# Mutations in a minibinder against coronafacic acid synthetase

The target is coronafacic acid synthetase from Pseudomonadota: MNVRSTLCEDIRSHNKPSLFATPLAWATSDFVQTLIDEAGEIQPSETGMIVVSDDCSLDTVRELAATAVQGKLSPLRFAGASPSIVVGLPALQQGIRGPTLALTMSPEHAVAPVIALITYWLTHSGIDAAIVVAHHRHGVRSHLFKGLVVRSIDAELGQQVMQLCNAASDEPAFPDRNE

The starting binder is a helical protein of 94 residues: NRLKEIIKRMLKALKEFFDKVPDAKDPGEILELFDEFQDDFAPELMEIYEESEDPEELDKAFKEFDEEFSKFFRKESEKFGEKLILLILYLLNR

Computed backbone of the complex, before any changes:
């Protein structure tokens, strides 16, 4: 499977009414659905997932901080404030029961840890597939999602993970190019 | 009725987290408690979406959850307010 890229101009359009979880988590879940649809059959109990994002749940945590100084706490926002929600929500939505991990870092720094995790999972953890998503903030409001489903460790893995972790290689900058 | 049972379990999970927070020794322990709470809470929330697709029912269920938690929070907030602030600050630095 080739690295899939999707540019999201309106991350809030993925939200559900519950106010649970950051918009980023819901957008990641929709993107994972497209990865699975393209990749075909997966075995949920034998599938792991990695999400790499520098943002994760940060917008939600900032909102909670602002309301906490006013003596208020939204329980649904609070429940979704963990950085791990960006991998946990997609995993729940897809019924994924293998290992999940959120890497709270810029994807440009994640190539080595992602390769190491995929290699470890596919060789030692009884995992048949690893879903990997990198979230890139793209300009002020846009979010670029890149993703890959890895079923085997092969010669192309290094290049695919480098492509996944690179913000500029696959999607044009929207405002100056295609308006 | 089934939505009310789910709401009760969501409230229980959230209250259990807040009951444990005052005894946490450091920010790492608070974060572990928060992650455990997430593991209990998120599946119940997804069960609400599976139980109903009616926006009016969902809105009512989430308003009930919010109202019941607000009563608890107003009553108990002094017990954990400082540690709640520490958790938020820790998450901001992550």
């Amino acid at each position: 499977m080739n690295v899939r890229s999707t540019l999201c101009e309106d991350i809030r359009s993925h939200n559900k009414p519950s106010l649970f979880a950051t918009p980023l988590a819901w957008a990641t879940s929709d993107f994972v659905q497209t990865l699975i649809d393209e990749a075909g059959e997966i075995q949920p109990s034998e599938t792991g997932m990695i999400v790499v994002s520098d943002d994760c749940s940060l917008d939600t945590v900032r909102e909670l901080a602002a309301t906490a100084v006013q003596g208020k706490l939204s329980p649904l926002r609070f429940a979704g404030a963990s950085p791990s929600i960006v991998v946990g929500l997609p995993a729940l939505q897809q019924g994924i029961r293998g290992p999940t991990l959120a890497l709270t870092m810029s994807p440009e720094h994640a190539v080595a840890p992602v390769i190491a995790l995929i290699t470890y999972w596919l060789t030692h953890s009884g995992i048949d597939a690893a879903i990997v998503v990198a979230h890139h903030r793209h300009g002020v409001r846009s979010h670029l999602f890149k993703g890959l489903v890895v079923r085997s460790i092969d010669a192309e893995l290094g290049q695919q993970v480098m492509q996944l972790c690179n913000a500029a290689s696959d999607e044009p900058a929207f405002p100056d190019r295609n308006e | 009725n089934r939505l009310k049972e789910i709401i009760k379990r969501m409230l229980k999970a959230l209250k259990e987290f807040f009951d444990k927070v005052p005894d946490a020794k450091d920010p790492g322990e608070i974060l572990e408690l928060f992650d455990e709470f997430q593991d209990d809470f998120a599946p119940e929330l997804m069960e609400i979406y599976e139980e109903s697709e009616d926006p009016e029912e969902l809105d009512k269920a989430f308003k009930e959850f919010d109202e019941e938690f607000s009563k608890f929070f107003r009553k108990e907030s002094e017990k954990f307010g400082e540690k709640l602030i520490l958790l938020i600050l820790y998450l901001l630095n992550r």

The site is largely nonpolar. At its center, target L73, P75, L76, F78 and A79 lead into a small polar patch at S82 and S84. Target S18, F20, L89 and L92 lie toward one side, and a helix carrying V61, L64 and A65 toward the other. The binder covers this surface mainly with its second and third helices.

All structures and binding effects here are predictions, and experiments could show something different.

## 1. F69M

F69M is predicted to bind more weakly than the starting design, which remains the running best. Binder F69, in the third helix, rests against target L73 and P75. Methionine is also nonpolar, but may be too slender and flexible to replace the ring. The variant cannot be placed reliably, so its contacts are unknown.

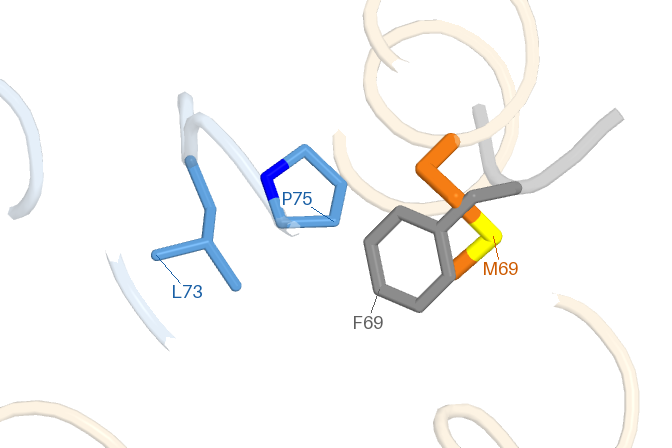
F69M beside target L73 and P75, with the old side chain in gray, the new one in orange and target residues in blue. Each close-up shows one of several predicted models, with close polar atoms joined by dashes; the text counts only contacts that most of the models share.

## 2. Q38D + L84R

With Q38D + L84R, predicted binding is weaker, and the pair is dropped. Binder Q38, in the second helix, hydrogen-bonds to the target A79 backbone, while binder L84, in the third, lies against target L73 and F78. Aspartate shortens the first side chain, and both mutations bring charge to an uncharged surface. No dependable bound structure emerges, and either could be responsible.

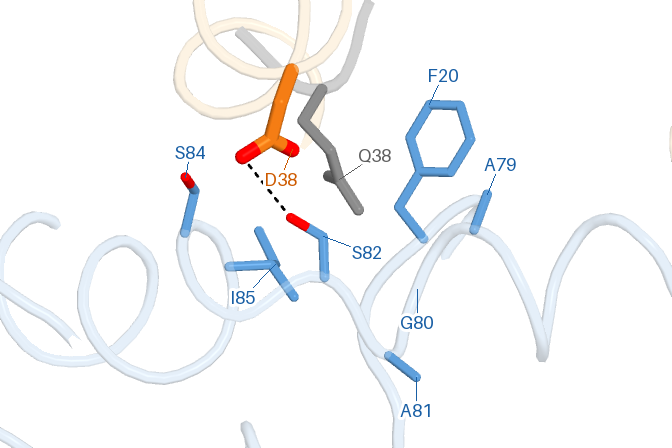
Q38D near target A79, S82, S84 and I85.

## 3. G81M

G81M is predicted to bind more tightly and becomes the running best. Binder G81, in the third helix, has no consistent target contact. Methionine grazes target A68, and binder F73 gains contact with target G71. So little is added directly that some of the benefit may come from replacing a flexible glycine with a residue that favors a helix.

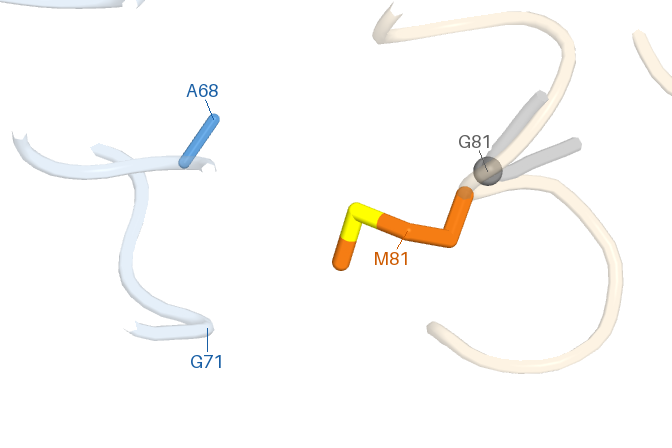
G81M near target A68 and G71.

## 4. F34H + F41Y

Predicted binding is much weaker for F34H + F41Y, and the pair is discarded. Both positions are in the binder's second helix, where F34 meets target F78 and S82, and F41 sits among target F20, L76 and A79. Each mutation makes a ring more polar, which could be costly in the nonpolar surroundings of binder F41. The variant's placement is uncertain, and this round cannot separate the two effects.

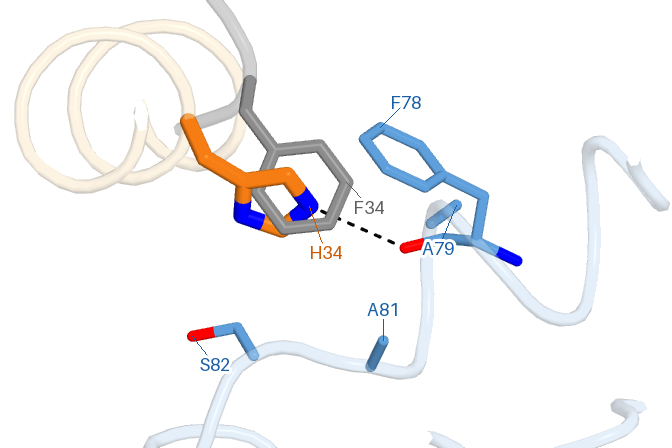
F34H near target F78, A79, A81 and S82.

## 5. F69M

F69M, now on the G81M background, is again predicted to bind more weakly and is not kept. Methionine retains target P75 but loses L73. Binder L14 and F37 also lose target F78, and binder F18 loses target L73. Gains elsewhere, including a hydrogen bond from binder D35 to target S82, do not compensate. The ring at binder position 69 probably helps organize this hydrophobic cluster.

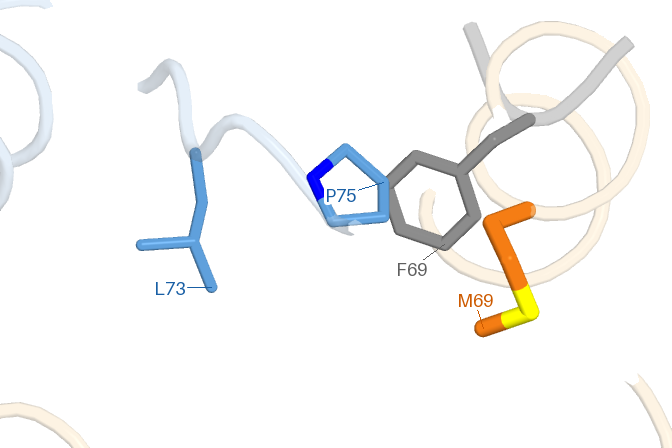
F69M on the G81M background, beside target L73 and P75.

## 6. Q38I

Q38I is predicted to bind much more weakly and is set aside. In the running best, binder Q38 hydrogen-bonds to target S82 and the A79 backbone. Isoleucine's side chain can make neither bond and may leave those polar groups covered without a partner. This remains an inference, since the variant has no trustworthy modelled position.

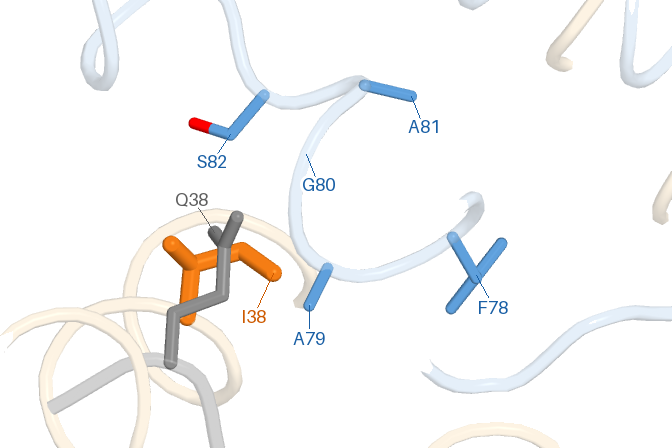
Q38I near target A79, G80, A81 and S82.

## 7. Y49E

Y49E gives weaker predicted binding, so tyrosine stays. Binder Y49, late in the second helix, lies against target K16 and W26 and hydrogen-bonds to S18. Glutamate could in principle pair with the lysine, but it gives up the broad aromatic face, which may matter more. The modelled complex is too uncertain to show what it touches.

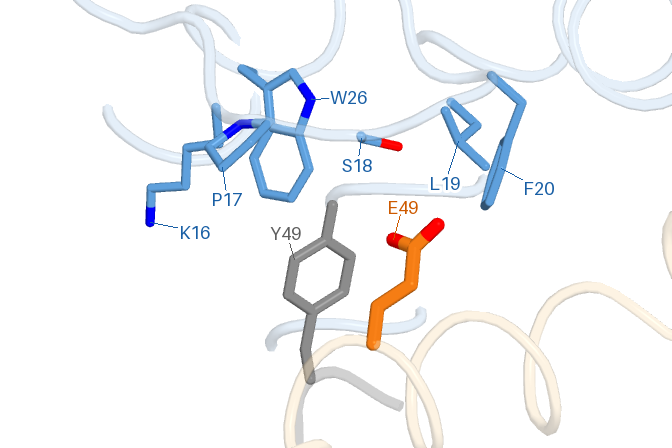
Y49E near target K16, P17, S18 and W26.

## 8. F34Y

With F34Y, predicted binding is stronger, and the mutation joins G81M in the running best. Tyrosine keeps the contacts of binder F34 with target F78 and S82 and adds hydrogen bonds to their backbone. The position borders both a hydrophobic side chain and accessible backbone, so a ring with a polar group plausibly serves both.

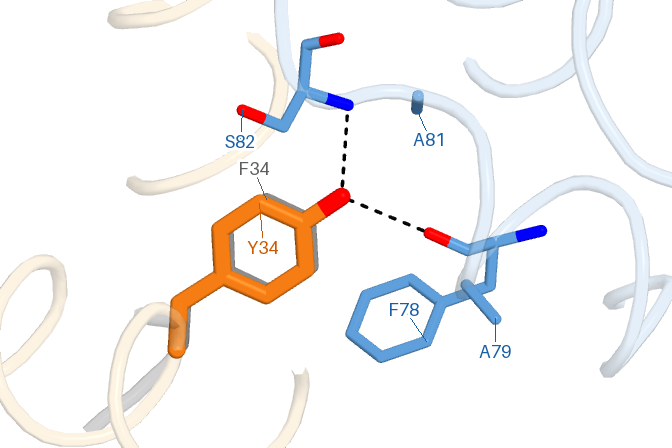
F34Y near target F78, A79, A81 and S82.

## 9. R94N

R94N leaves predicted binding essentially unchanged and is not adopted. Binder R94, the final residue, rests on target P83 and T104, which the shorter asparagine only brushes. Neither the positive charge nor the closer contact appears to contribute much at this nonhelical end of the chain.

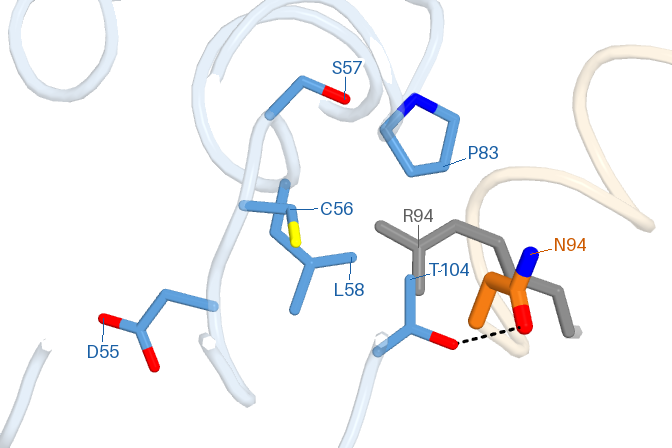
R94N near target L58, P83 and T104.

## 10. Y34H

Y34H is predicted to bind more tightly, and histidine replaces tyrosine in the running best. It keeps the hydrogen bond to the target F78 backbone, gives up the one to S82 and adds contact with A81. Binder D35 now hydrogen-bonds to target S82 and S84, binder Q38 trades the target A79 backbone for that of S82, and binder F37 loses target F78.

The smaller ring may let the second helix settle closer to the serines. The result also casts suspicion on F41Y in round 4, although that mutation is not tested alone.

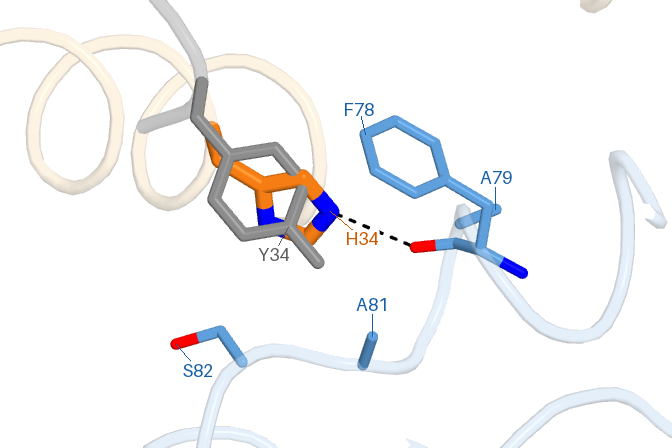
Y34H near target F78, A79, A81 and S82.

## 11. Q38H

Predicted binding is much weaker with Q38H, which is not retained. Binder Q38 now hydrogen-bonds to target S84 and the backbone of A81 and S82. Histidine keeps S84 but exchanges those backbone partners for A79. Binder D35 loses its bond to target S84, and nonpolar contacts shift, with gains and losses. Polarity alone seems insufficient: glutamine's flexible reach and amide geometry probably fit this patch better than a rigid ring.

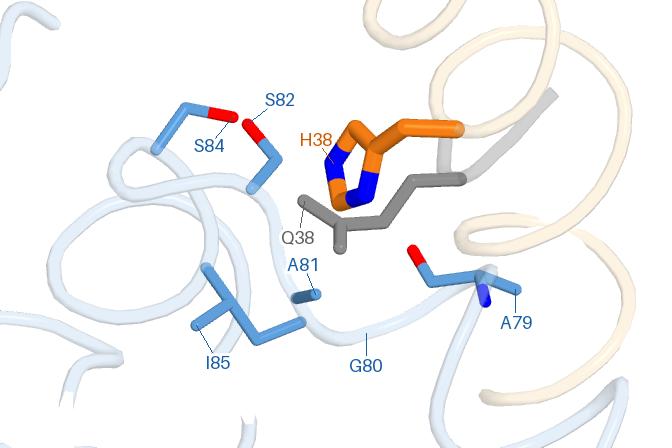
Q38H near target A79, A81, S82, S84 and I85.

## 12. M46H

M46H is predicted to bind much more weakly, and methionine stays. Binder M46, in the second helix, reaches target W26, L89 and L92. Of these, histidine keeps only L92, while adding a hydrogen bond to Q93. Binder Q38 also loses its bonds to target S84 and the S82 backbone, returning to A79. The new polar contact apparently cannot repay the lost hydrophobic fit and the disturbance along the helix.

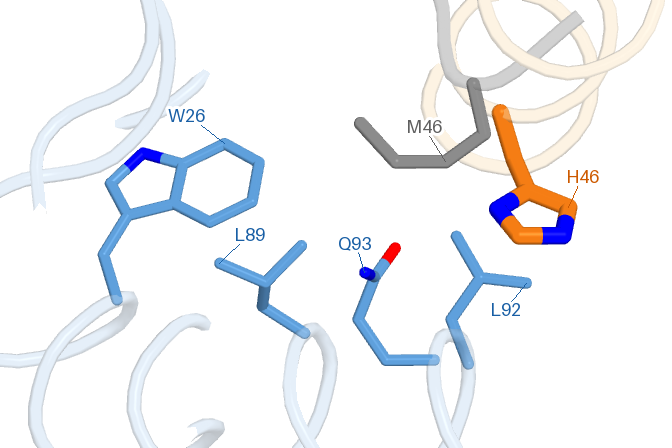
M46H near target W26, L89, L92 and Q93.

## 13. F73L

For F73L, predicted binding is weaker, and the running best is unchanged. Binder F73, in the third helix, covers the target loop of G71, K72 and L73. Leucine only skims target G71 and L73, although binder L45 gains target S18 elsewhere. The loop seems to need more surface than this smaller side chain offers.

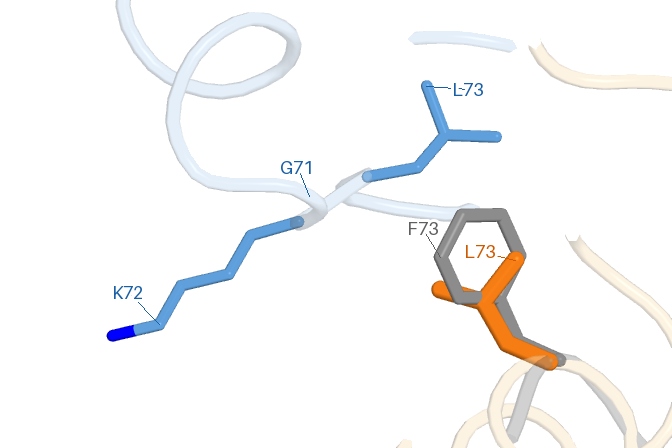
F73L beside target G71, K72 and L73.

## 14. P43I + L84I

P43I + L84I is predicted to bind much more tightly, and both mutations are carried forward. Binder I43 contacts target L92, as proline did, while binder I84 keeps target F78 but loses L73. Binder M81 rests more fully on target A68, whereas binder L14 loses target F78 and binder F69 loses target L73.

These contacts do not explain so large a gain. Removing a proline may steady the second helix, and isoleucine may fit better beside target F78, but neither mutation can be credited separately.

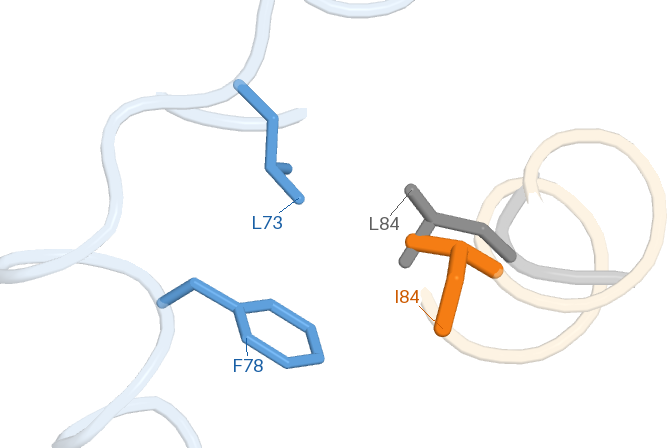
L84I beside target L73 and F78.

## 15. L91A

L91A makes predicted binding much weaker and is discarded. Binder L91, near the end of the third helix, bridges target V61 and P83. Alanine is probably too short to fill that space, leaving this end of the helix poorly anchored. No reliable bound arrangement is available to confirm this.

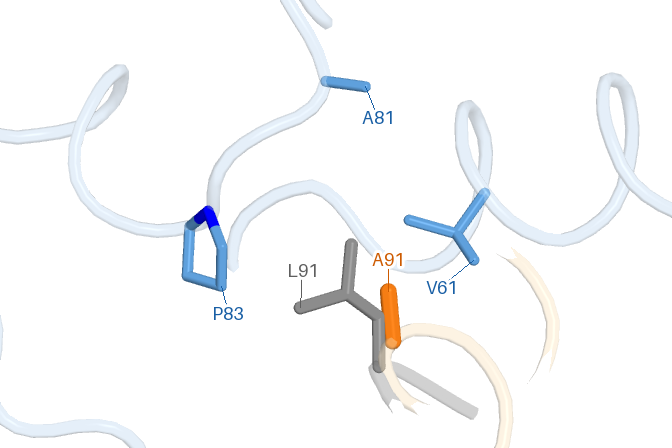
L91A laid onto the earlier design's pose, near target V61, A81 and P83.

## 16. L58I + F73W

With L58I + F73W, predicted binding is about the same, and neither mutation is kept. Binder position 58, in the third helix, grazes target P17 with either residue. Binder W73 keeps target L73 and hydrogen-bonds to the G71 backbone, but loses K72. Other nonpolar contacts come and go. A larger ring appears tolerable here, though the two mutations could have offsetting effects.

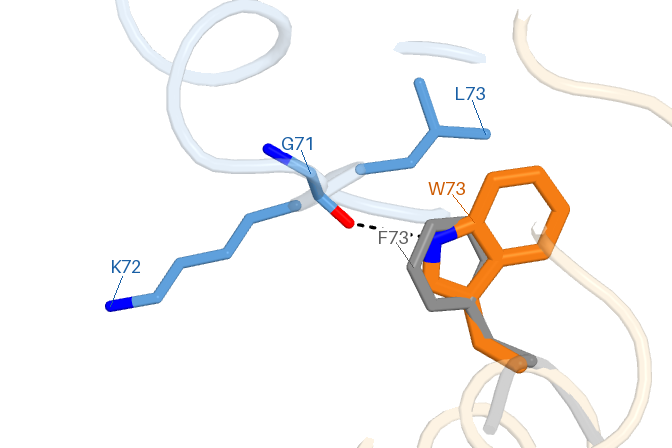
F73W beside target G71, K72 and L73.

## 17. H34F

H34F, which restores the starting residue, is predicted to bind much more weakly, so histidine remains. Phenylalanine still touches target F78, A81 and S82 but cannot hydrogen-bond to the F78 backbone. Binder D35 also loses its bond to target S84, and binder Y49 loses packing against target P17. Together with rounds 8 and 10, this suggests that the position needs a ring able to donate a hydrogen bond.

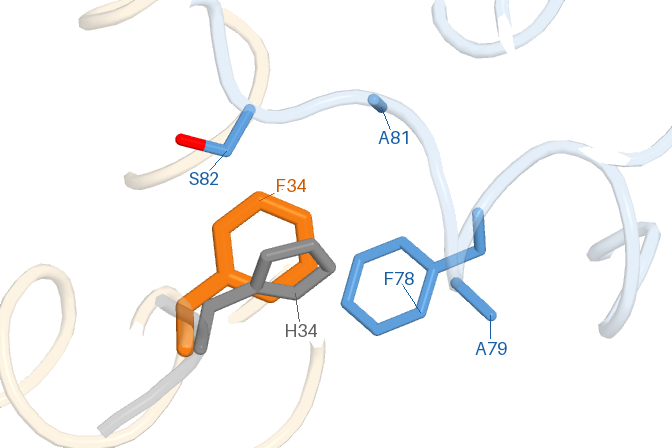
H34F near target F78, A79, A81 and S82.

## 18. L31Q

Predicted binding is weaker with L31Q, and leucine stays. Binder L31, in the second helix, lightly touches target S82 and P83, while glutamine brushes only P83. So small a contact change does not readily explain the result. Leucine may help support the binder's own fold.

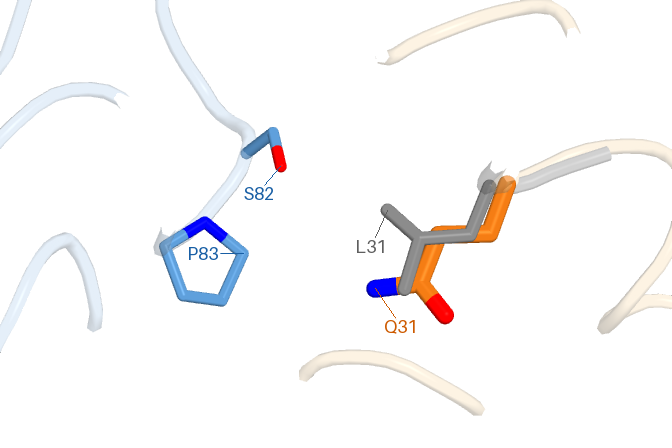
L31Q beside target S82 and P83.

## The final design

The best design is that of round 14, which differs from the start by F34H + P43I + G81M + L84I. It is predicted to bind much more tightly than the starting binder, and its interface is modelled with confidence.

Final sequence: NRLKEIIKRMLKALKEFFDKVPDAKDPGEILELHDEFQDDFAIELMEIYEESEDPEELDKAFKEFDEEFSKFFRKESEKFMEKIILLILYLLNR

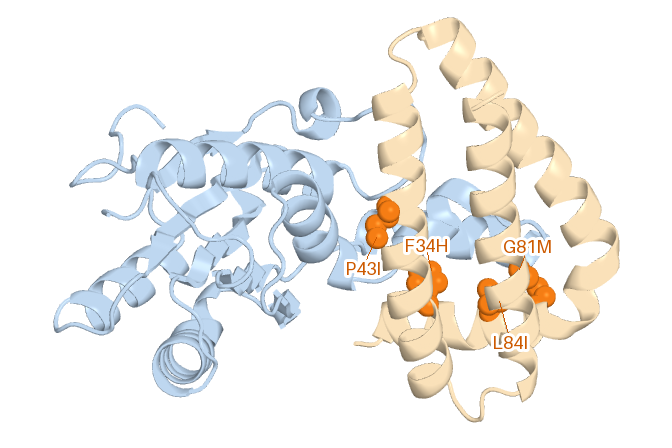
The final complex, with the target in pale blue, the binder in pale orange and side chains that differ from the start as orange spheres.

## What this target wants from a binder

The predictions favor a precise polar cluster within a broad hydrophobic interface. At the target's F78 to S84 segment, they favor histidine at binder position 34, ahead of tyrosine and then phenylalanine, and glutamine at 38. Binder D35 adds hydrogen bonds to the target serines, though it is not itself varied.

Around this cluster, the predictions favor substantial side chains: binder M46 against target W26, L89 and L92, and binder L91 against target V61 and P83. Aromatic rings are preferred at binder Y49, by target S18, and at binder F69 and F73, over the target's G71 to P75 stretch. Binder F41, F62, F65, I88 and L92 supply further nonpolar contact, without being tested individually. Methionine at binder position 81 and the isoleucine pair at 43 and 84 are also favored, perhaps partly through helix stability.

The predictions argue against replacing binder Q38, removing the hydrogen-bond donor at 34, trimming the side chains at 69, 73 or 91, and putting polar or charged residues in place of binder L31, M46 or Y49. A new hydrogen bond appears most useful when the surrounding hydrophobic contact is preserved.